The target is an antirepressor protein C-terminal domain-containing protein from Acetobacter.

Target sequence: MPLSQFTRAAHANGFIFKQNGKWNAYSDKVKAGYCYVKFHPYRDRDGDERFSPQVFFTPKGITRLVKITGQH

Starting nanobody, numbered sequentially rather than by an antibody scheme: QVQLQESGGGLVQAGGSLRLSCAASGRTSILQFMGWFRQAPGKEREFVTAIALLTDRTNYADSVKGRFTISRDNAKNTAYLQMNSLKPEDTAVYYCAGGIGVFSRKESDYNYWGQGTQVTVSS

All structures and binding outcomes here come from computer predictions, not from measurements.

## Design 1: Phe103 to Leu

The starting nanobody is our first reference. Its CDR3 residue Phe103, which lies against target Phe39 and Phe51 and shares a backbone hydrogen bond with the latter, changes to Leu. For this variant, predicted binding to the target deteriorates, and the reference stays. No reliable pose emerges, but a shorter, branched side chain may cover the two target rings less well.

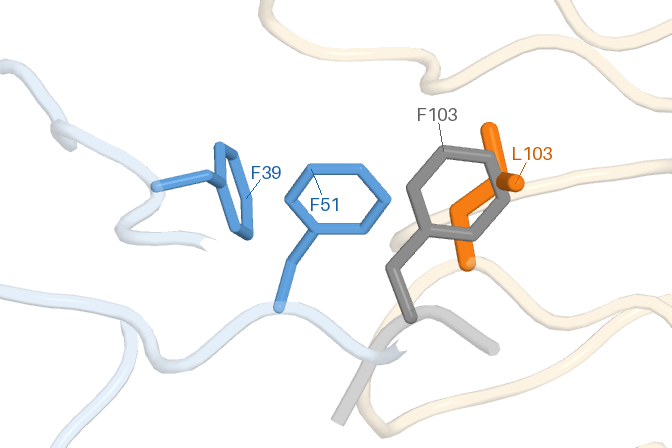
Phe103 to Leu beside target Phe39 and Phe51, with the old side chain gray, the new one orange and target residues blue. Throughout, dashed lines are the polar contacts of just the one model drawn; the text counts only contacts that most of the models share.

## Design 2: Ser29 to Tyr

In CDR1, Ser29, whose backbone hydrogen bonds to that of target Ser27, becomes Tyr. The resulting interface is predicted to bind worse, so Ser stays. The placement of this variant is uncertain; possibly a rigid ring is awkward to fit beside the paired backbones.

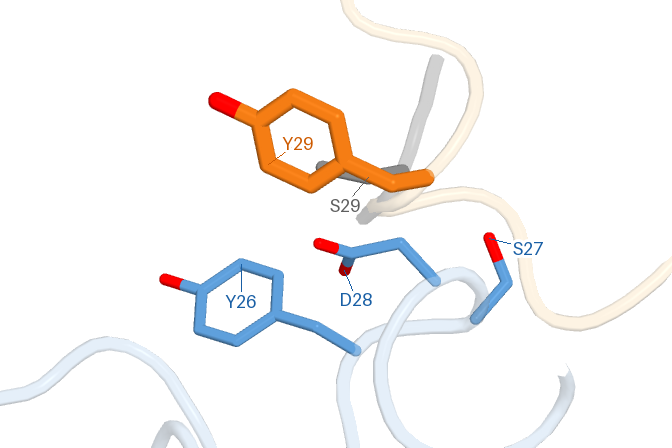
Ser29 to Tyr beside target Tyr26, Ser27 and Asp28.

## Design 3: Ser104 to Asp

Ser104 in CDR3 rests against target Arg50 and changes to Asp. The modelled interaction loses strength against the reference, and the change is dropped. There is no dependable structure to explain why. Notice that an acid placed near an arginine does not guarantee a useful salt bridge.

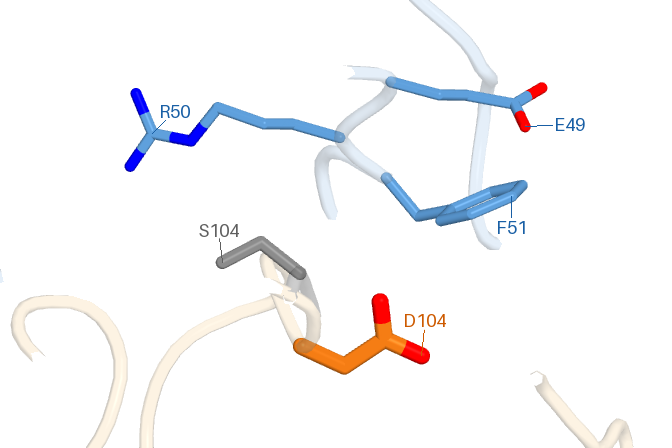
Ser104 to Asp, laid onto the earlier design's pose, with target Glu49, Arg50 and Phe51.

## Design 4: Thr28 to Ile and Leu54 to Pro

Thr28 in CDR1, which only grazes target Ser27, becomes Ile. Leu54 in CDR2, which contacts target Ser27, Val30 and Val37, becomes Pro. Predicted binding remains about the same, and neither change is kept. Ile28 is just as peripheral, while Pro54 meets target Val37 and Phe39. One nonpolar contact may replace another, although the two changes could also offset each other.

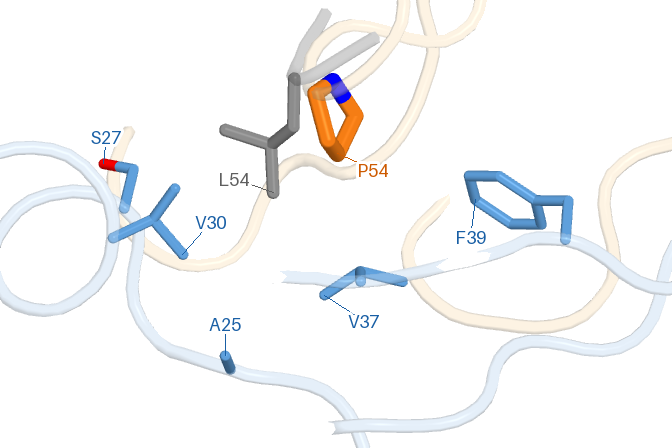
Leu54 to Pro among target Ala25, Ser27, Val30, Val37 and Phe39.

## Design 5: Ile100 to Gly

Ile100 in CDR3 leans on target Gln19 and hydrogen bonds through its backbone to target Asn24. With Gly in its place, the interface is predicted to bind far better, and this design becomes the reference.

The Gly100 backbone now bonds to target Asn20, as does binder Asn111, and the backbone of binder Ile30 bonds to target Gln19. Binder Val102 trades target Phe51 for Lys22, while binder Leu54 loses target Val37. Removing the side chain probably gives the loop room and flexibility to settle against this polar patch.

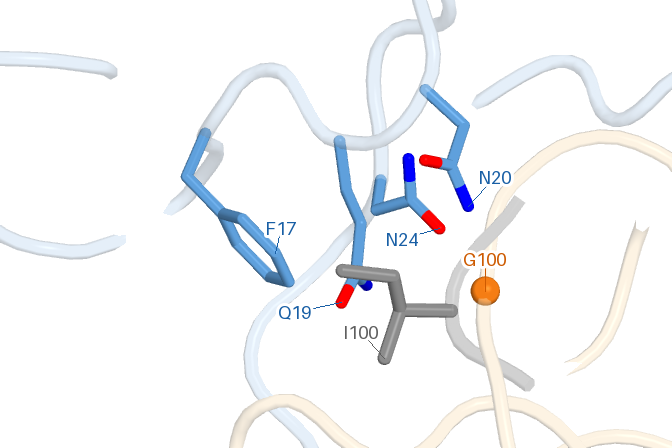
Ile100 to Gly near target Phe17, Gln19, Asn20 and Asn24.

## Design 6: Asn111 to Asp

Asn111 in CDR3, now hydrogen bonded to target Asn20, changes to Asp. The computed interaction is weaker than in the reference, which stands. Asp111 bonds to both target Gln19 and Asn20, and binder Leu54 regains target Val37, but binder Ile30 loses its bond to target Gln19. In this setting, the new bonds may not repay the cost of drawing a charge out of water.

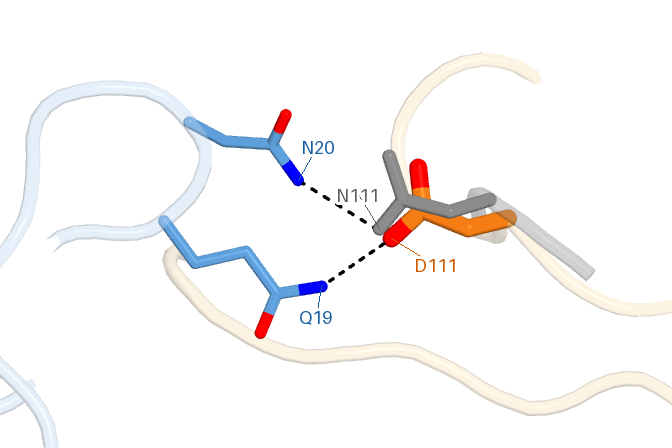
Asn111 to Asp beside target Gln19 and Asn20.

## Design 7: Gly101 to Gln

Gly101 in CDR3, whose backbone hydrogen bonds to target Asn24, becomes Gln. Binding is expected to deteriorate sharply, so Gly is retained. The variant cannot be placed on the target with confidence. Plausibly this stretch of loop has no space for a long side chain, or needs backbone angles that favor glycine.

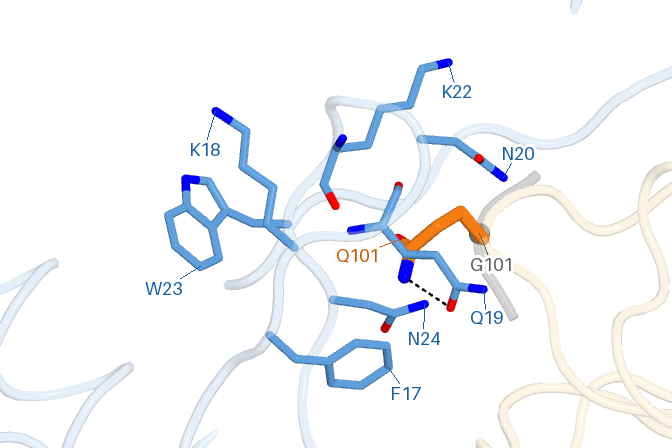
Gly101 to Gln near target Gln19, Asn20, Lys22, Trp23 and Asn24.

## Design 8: Asn59 to His

Asn59 in CDR2, at the very edge of target Phe51, changes to His. The modelled interface binds worse, and the change is set aside. His59 does lie against Phe51, and contacts appear with target Tyr26, Gln19 and Asn24. However, binder Ala52 and Thr55 both leave target Phe39, and binder Ile30 loses its hydrogen bond. Accommodating the ring seems to shift the nanobody at a net cost.

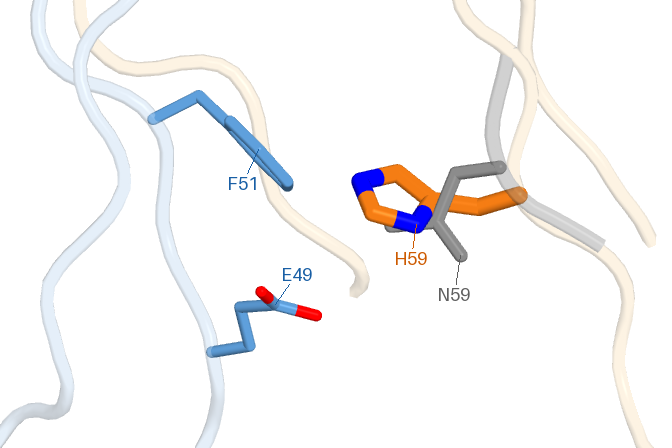
Asn59 to His beside target Glu49 and Phe51.

## Design 9: Ala52 to Lys

Ala52 in CDR2 sits on target Phe39 and becomes Lys. The predicted interaction loses strength against the reference, so Ala stays. Lys52 still touches the ring, but binder Thr55 no longer does. Binder Gly100 exchanges its bond to target Asn20 for bonds to Gln19 and Asn24, and binder Ile30 again loses its own. A long, charged side chain probably suits this aromatic surface less well than a methyl group.

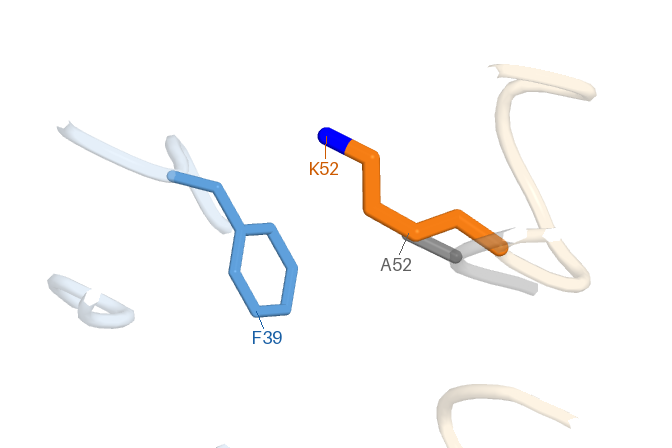
Ala52 to Lys beside target Phe39.

## Design 10: Gly100 to Asp

Binder Gly100, with its backbone bond to target Asn20, changes to Asp. Predicted binding deteriorates greatly, and the reference holds. No trustworthy pose is available, but added bulk, added charge and reduced flexibility could all keep the loop from approaching closely.

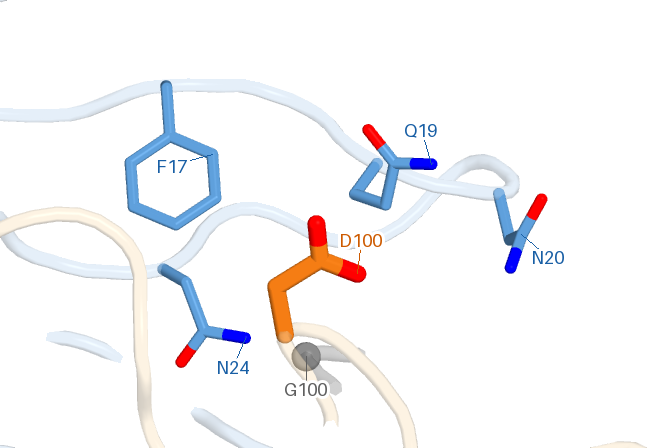
Gly100 to Asp near target Phe17, Gln19, Asn20 and Asn24.

## Design 11: Gly100 to His

The same binder glycine, bonded to target Asn20, now becomes His. This interface is computed to bind worse, and Gly remains. His100 rests on target Phe17 and Gln19, but the bonds from binder positions 100 and 111 to target Asn20 disappear, as does that from binder Ile30 to target Gln19. With Ile, Asp and His all behind Gly, the loop appears to fit best without a side chain here.

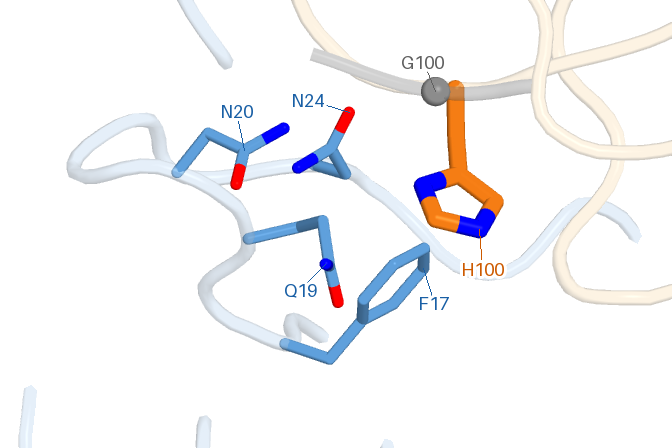
Gly100 to His near target Phe17, Gln19, Asn20 and Asn24.

## Design 12: Phe103 to Ser

Binder Phe103, spanning target Phe39 and Phe51, changes to Ser. The modelled interaction is far weaker than in the reference, and the change is discarded. The pose is unresolved, though a small polar side chain would presumably leave both target rings without their hydrophobic partner.

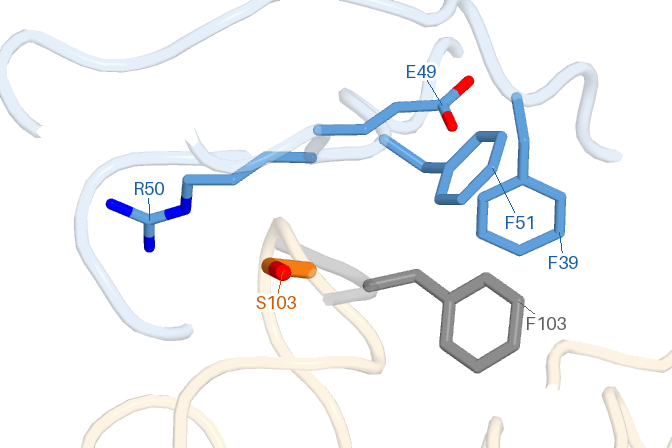
Phe103 to Ser among target Phe39, Glu49, Arg50 and Phe51.

## Design 13: Asn111 to Glu

Binder Asn111, a hydrogen bond partner of target Asn20, becomes Glu. Binding is predicted to deteriorate steeply, so the reference is unchanged. Glu111 bonds to target Gln19 instead, and binder Gly100 and Ile30 lose their backbone bonds to target Asn20 and Gln19, respectively. The longer acid probably overreaches and unsettles this polar network.

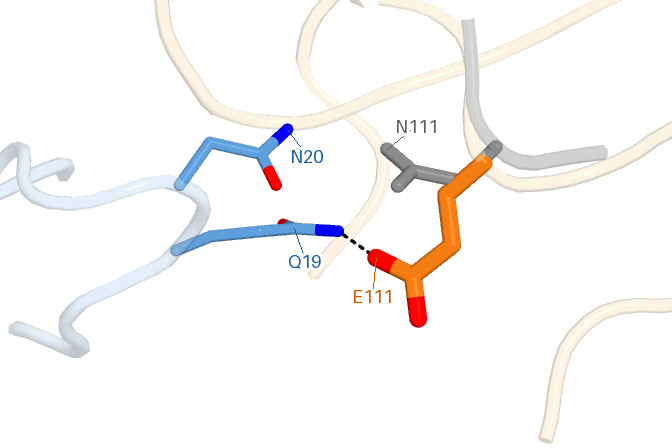
Asn111 to Glu beside target Gln19 and Asn20.

## Design 14: Ser104 to Met

Binder Ser104, next to target Arg50, changes to Met. The interface is expected to bind far worse, and Ser is kept. Without a credible pose, we can only infer that a long side chain crowds Arg50, which forms a salt bridge with binder Asp109 in the reference.

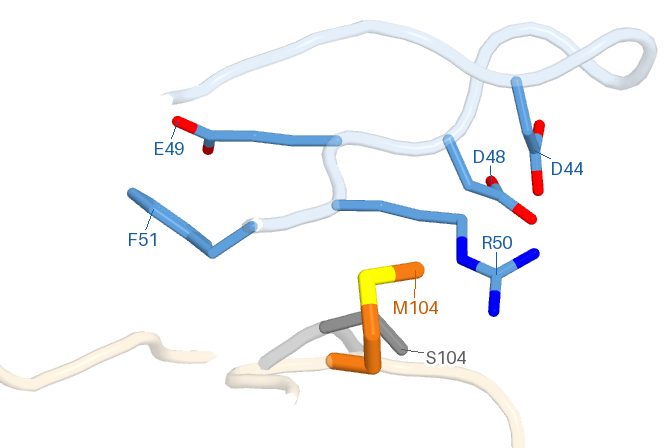
Ser104 to Met among target Asp44, Asp48, Glu49, Arg50 and Phe51.

## Design 15: Thr55 to Lys and Ser104 to Ala

Thr55 in CDR2, which contacts target Phe39, becomes Lys, while binder Ser104, against target Arg50, becomes Ala. The computed interaction loses strength, and neither change goes forward. Ala104 still meets Arg50, but Lys55 leaves Phe39 and only brushes target Val37 and Lys38. Binder Ala52 loses that ring too. Uncovering it is a plausible cause, although the effects of the two changes cannot be separated.

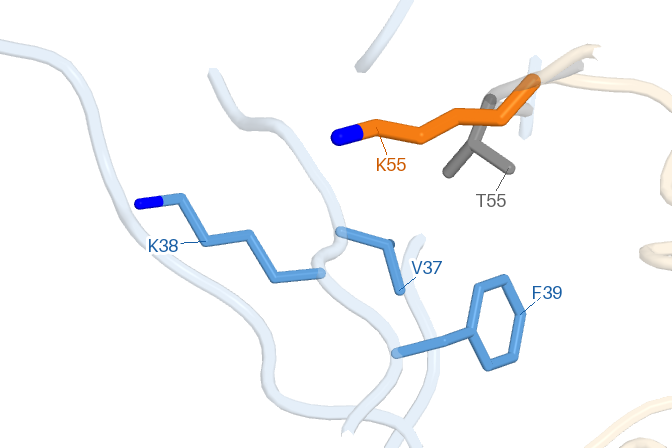
Thr55 to Lys beside target Val37, Lys38 and Phe39.

## Design 16: Ser29 to Tyr and Ser104 to Arg

Binder Ser29, paired with the backbone of target Ser27, becomes Tyr, and binder Ser104, touching target Arg50, becomes Arg. Predicted binding deteriorates severely, so both are dropped. The complex is too uncertain to read contacts from. Tyr29 is unfavorable alone in the starting nanobody, and Arg104 could crowd or repel target Arg50, so both may contribute.

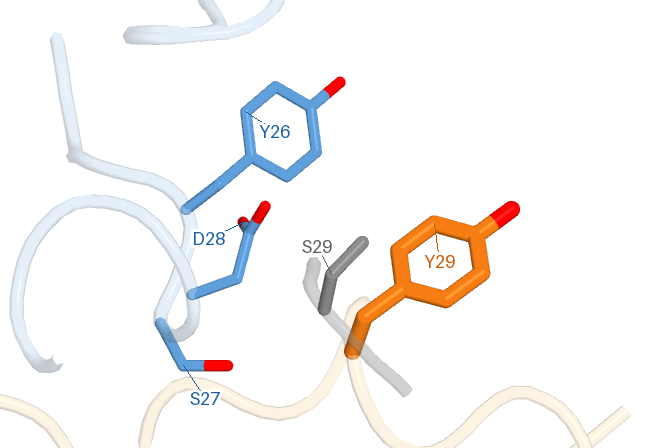
Ser29 to Tyr beside target Tyr26, Ser27 and Asp28.

## Design 17: Ser29 to Arg

Binder Ser29, with its backbone bond to target Ser27, now changes to Arg. The interface is predicted to bind better, making this the reference. Arg29 preserves the bond, lies along target Tyr26 and forms a salt bridge with target Asp28. Unlike Tyr, it offers a flexible stem and a positive tip, whose benefits apparently outweigh repulsion from nearby target Lys29.

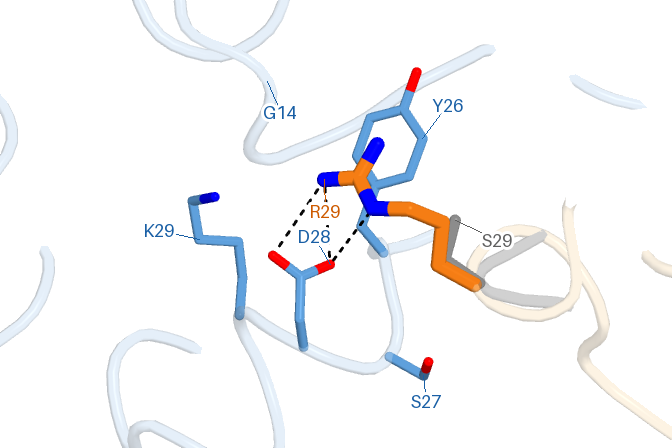
Ser29 to Arg among target Gly14, Tyr26, Ser27, Asp28 and Lys29.

## Design 18: Thr55 to Ala

Binder Thr55, resting on target Phe39, becomes Ala. The modelled interaction gains strength over the reference, and the change is carried forward. Ala55 touches the same ring, so the contacts do not explain the gain. Perhaps a plain methyl group fits the aromatic surface more easily than a larger, polar side chain.

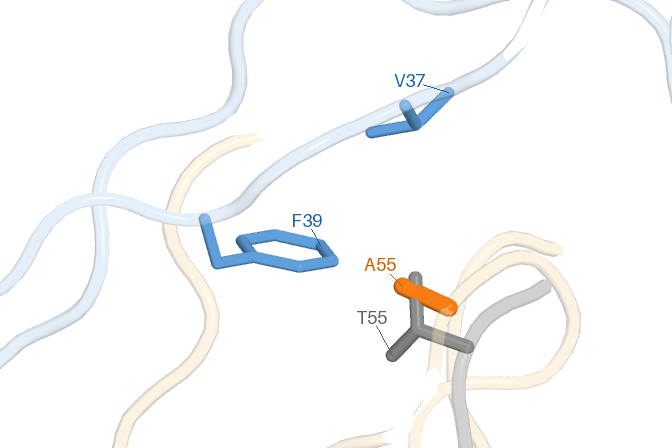
Thr55 to Ala beside target Val37 and Phe39.

## Design 19: Phe103 to Met and Asn111 to Asp

Binder Phe103, against target Phe39 and Phe51, becomes Met, and binder Asn111, bonded to target Asn20, becomes Asp. Predicted binding improves, and both changes are kept.

Met103 retains both ring contacts and the backbone bond to target Phe51, while Asp111 bonds to target Gln19 and Asn20. Binder Arg57 gains contact with target Phe39, and binder Asn59 with target Phe51, although binder Ile30 loses its bond to target Gln19. Flexible, unbranched Met may follow the rings in a way that Leu and Ser cannot. Still, Met is untested alone, and Asp111 alone is unfavorable in an earlier reference, so the credit belongs to the pair.

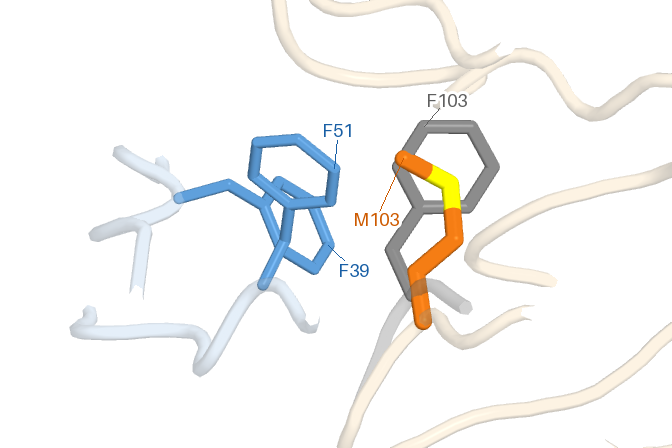
Phe103 to Met beside target Phe39 and Phe51.

## What the target favors

Design 19 is the best overall, with a confidently modelled interface and far better predicted binding than the start. It carries Ser29 to Arg, Thr55 to Ala, Ile100 to Gly, Phe103 to Met and Asn111 to Asp.

Final sequence: QVQLQESGGGLVQAGGSLRLSCAASGRTRILQFMGWFRQAPGKEREFVTAIALLADRTNYADSVKGRFTISRDNAKNTAYLQMNSLKPEDTAVYYCAGGGGVMSRKESDYDYWGQGTQVTVSS

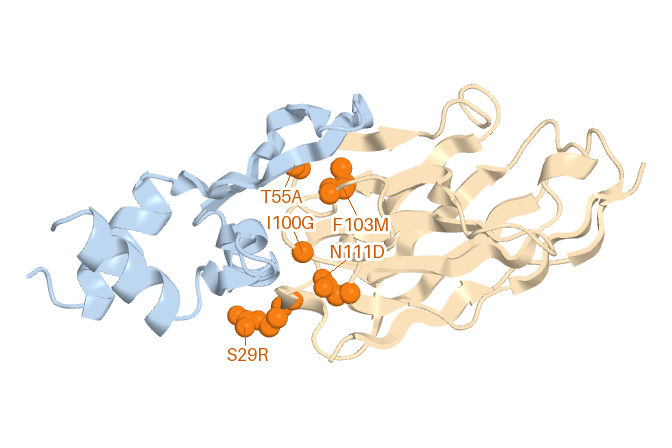
The whole final complex, with the target pale blue, the binder pale orange and side chains that differ from the start as orange spheres.

The predictions favor hydrophobic cover for target Phe39 and Phe51. Binder position 103 supplies it with Phe, or with Met when accompanied by Asp111, while Ala suits binder positions 52 and 55. Against target Gln19, Asn20 and Asn24, they favor hydrogen bonding, with Gly at binder positions 100 and 101 and a short polar residue at 111: Asn, or Asp in the final combination.

In CDR1, the favored Arg29 reaches target Tyr26 and Asp28, while binder Ile30 covers target Phe17 and Tyr26. Beside target Arg50, Ser is the preferred residue tried at binder position 104. Binder Lys106 forms modelled salt bridges with target Asp44 and Asp46, and binder Asp109 with target Arg50, though no design tests their importance.

In the binder, the predictions argue against side chains at 100 and 101, Leu or Ser at 103, bulk or charge at 104, Glu at 111, Tyr at 29, His at 59, and Lys at 52 and possibly 55.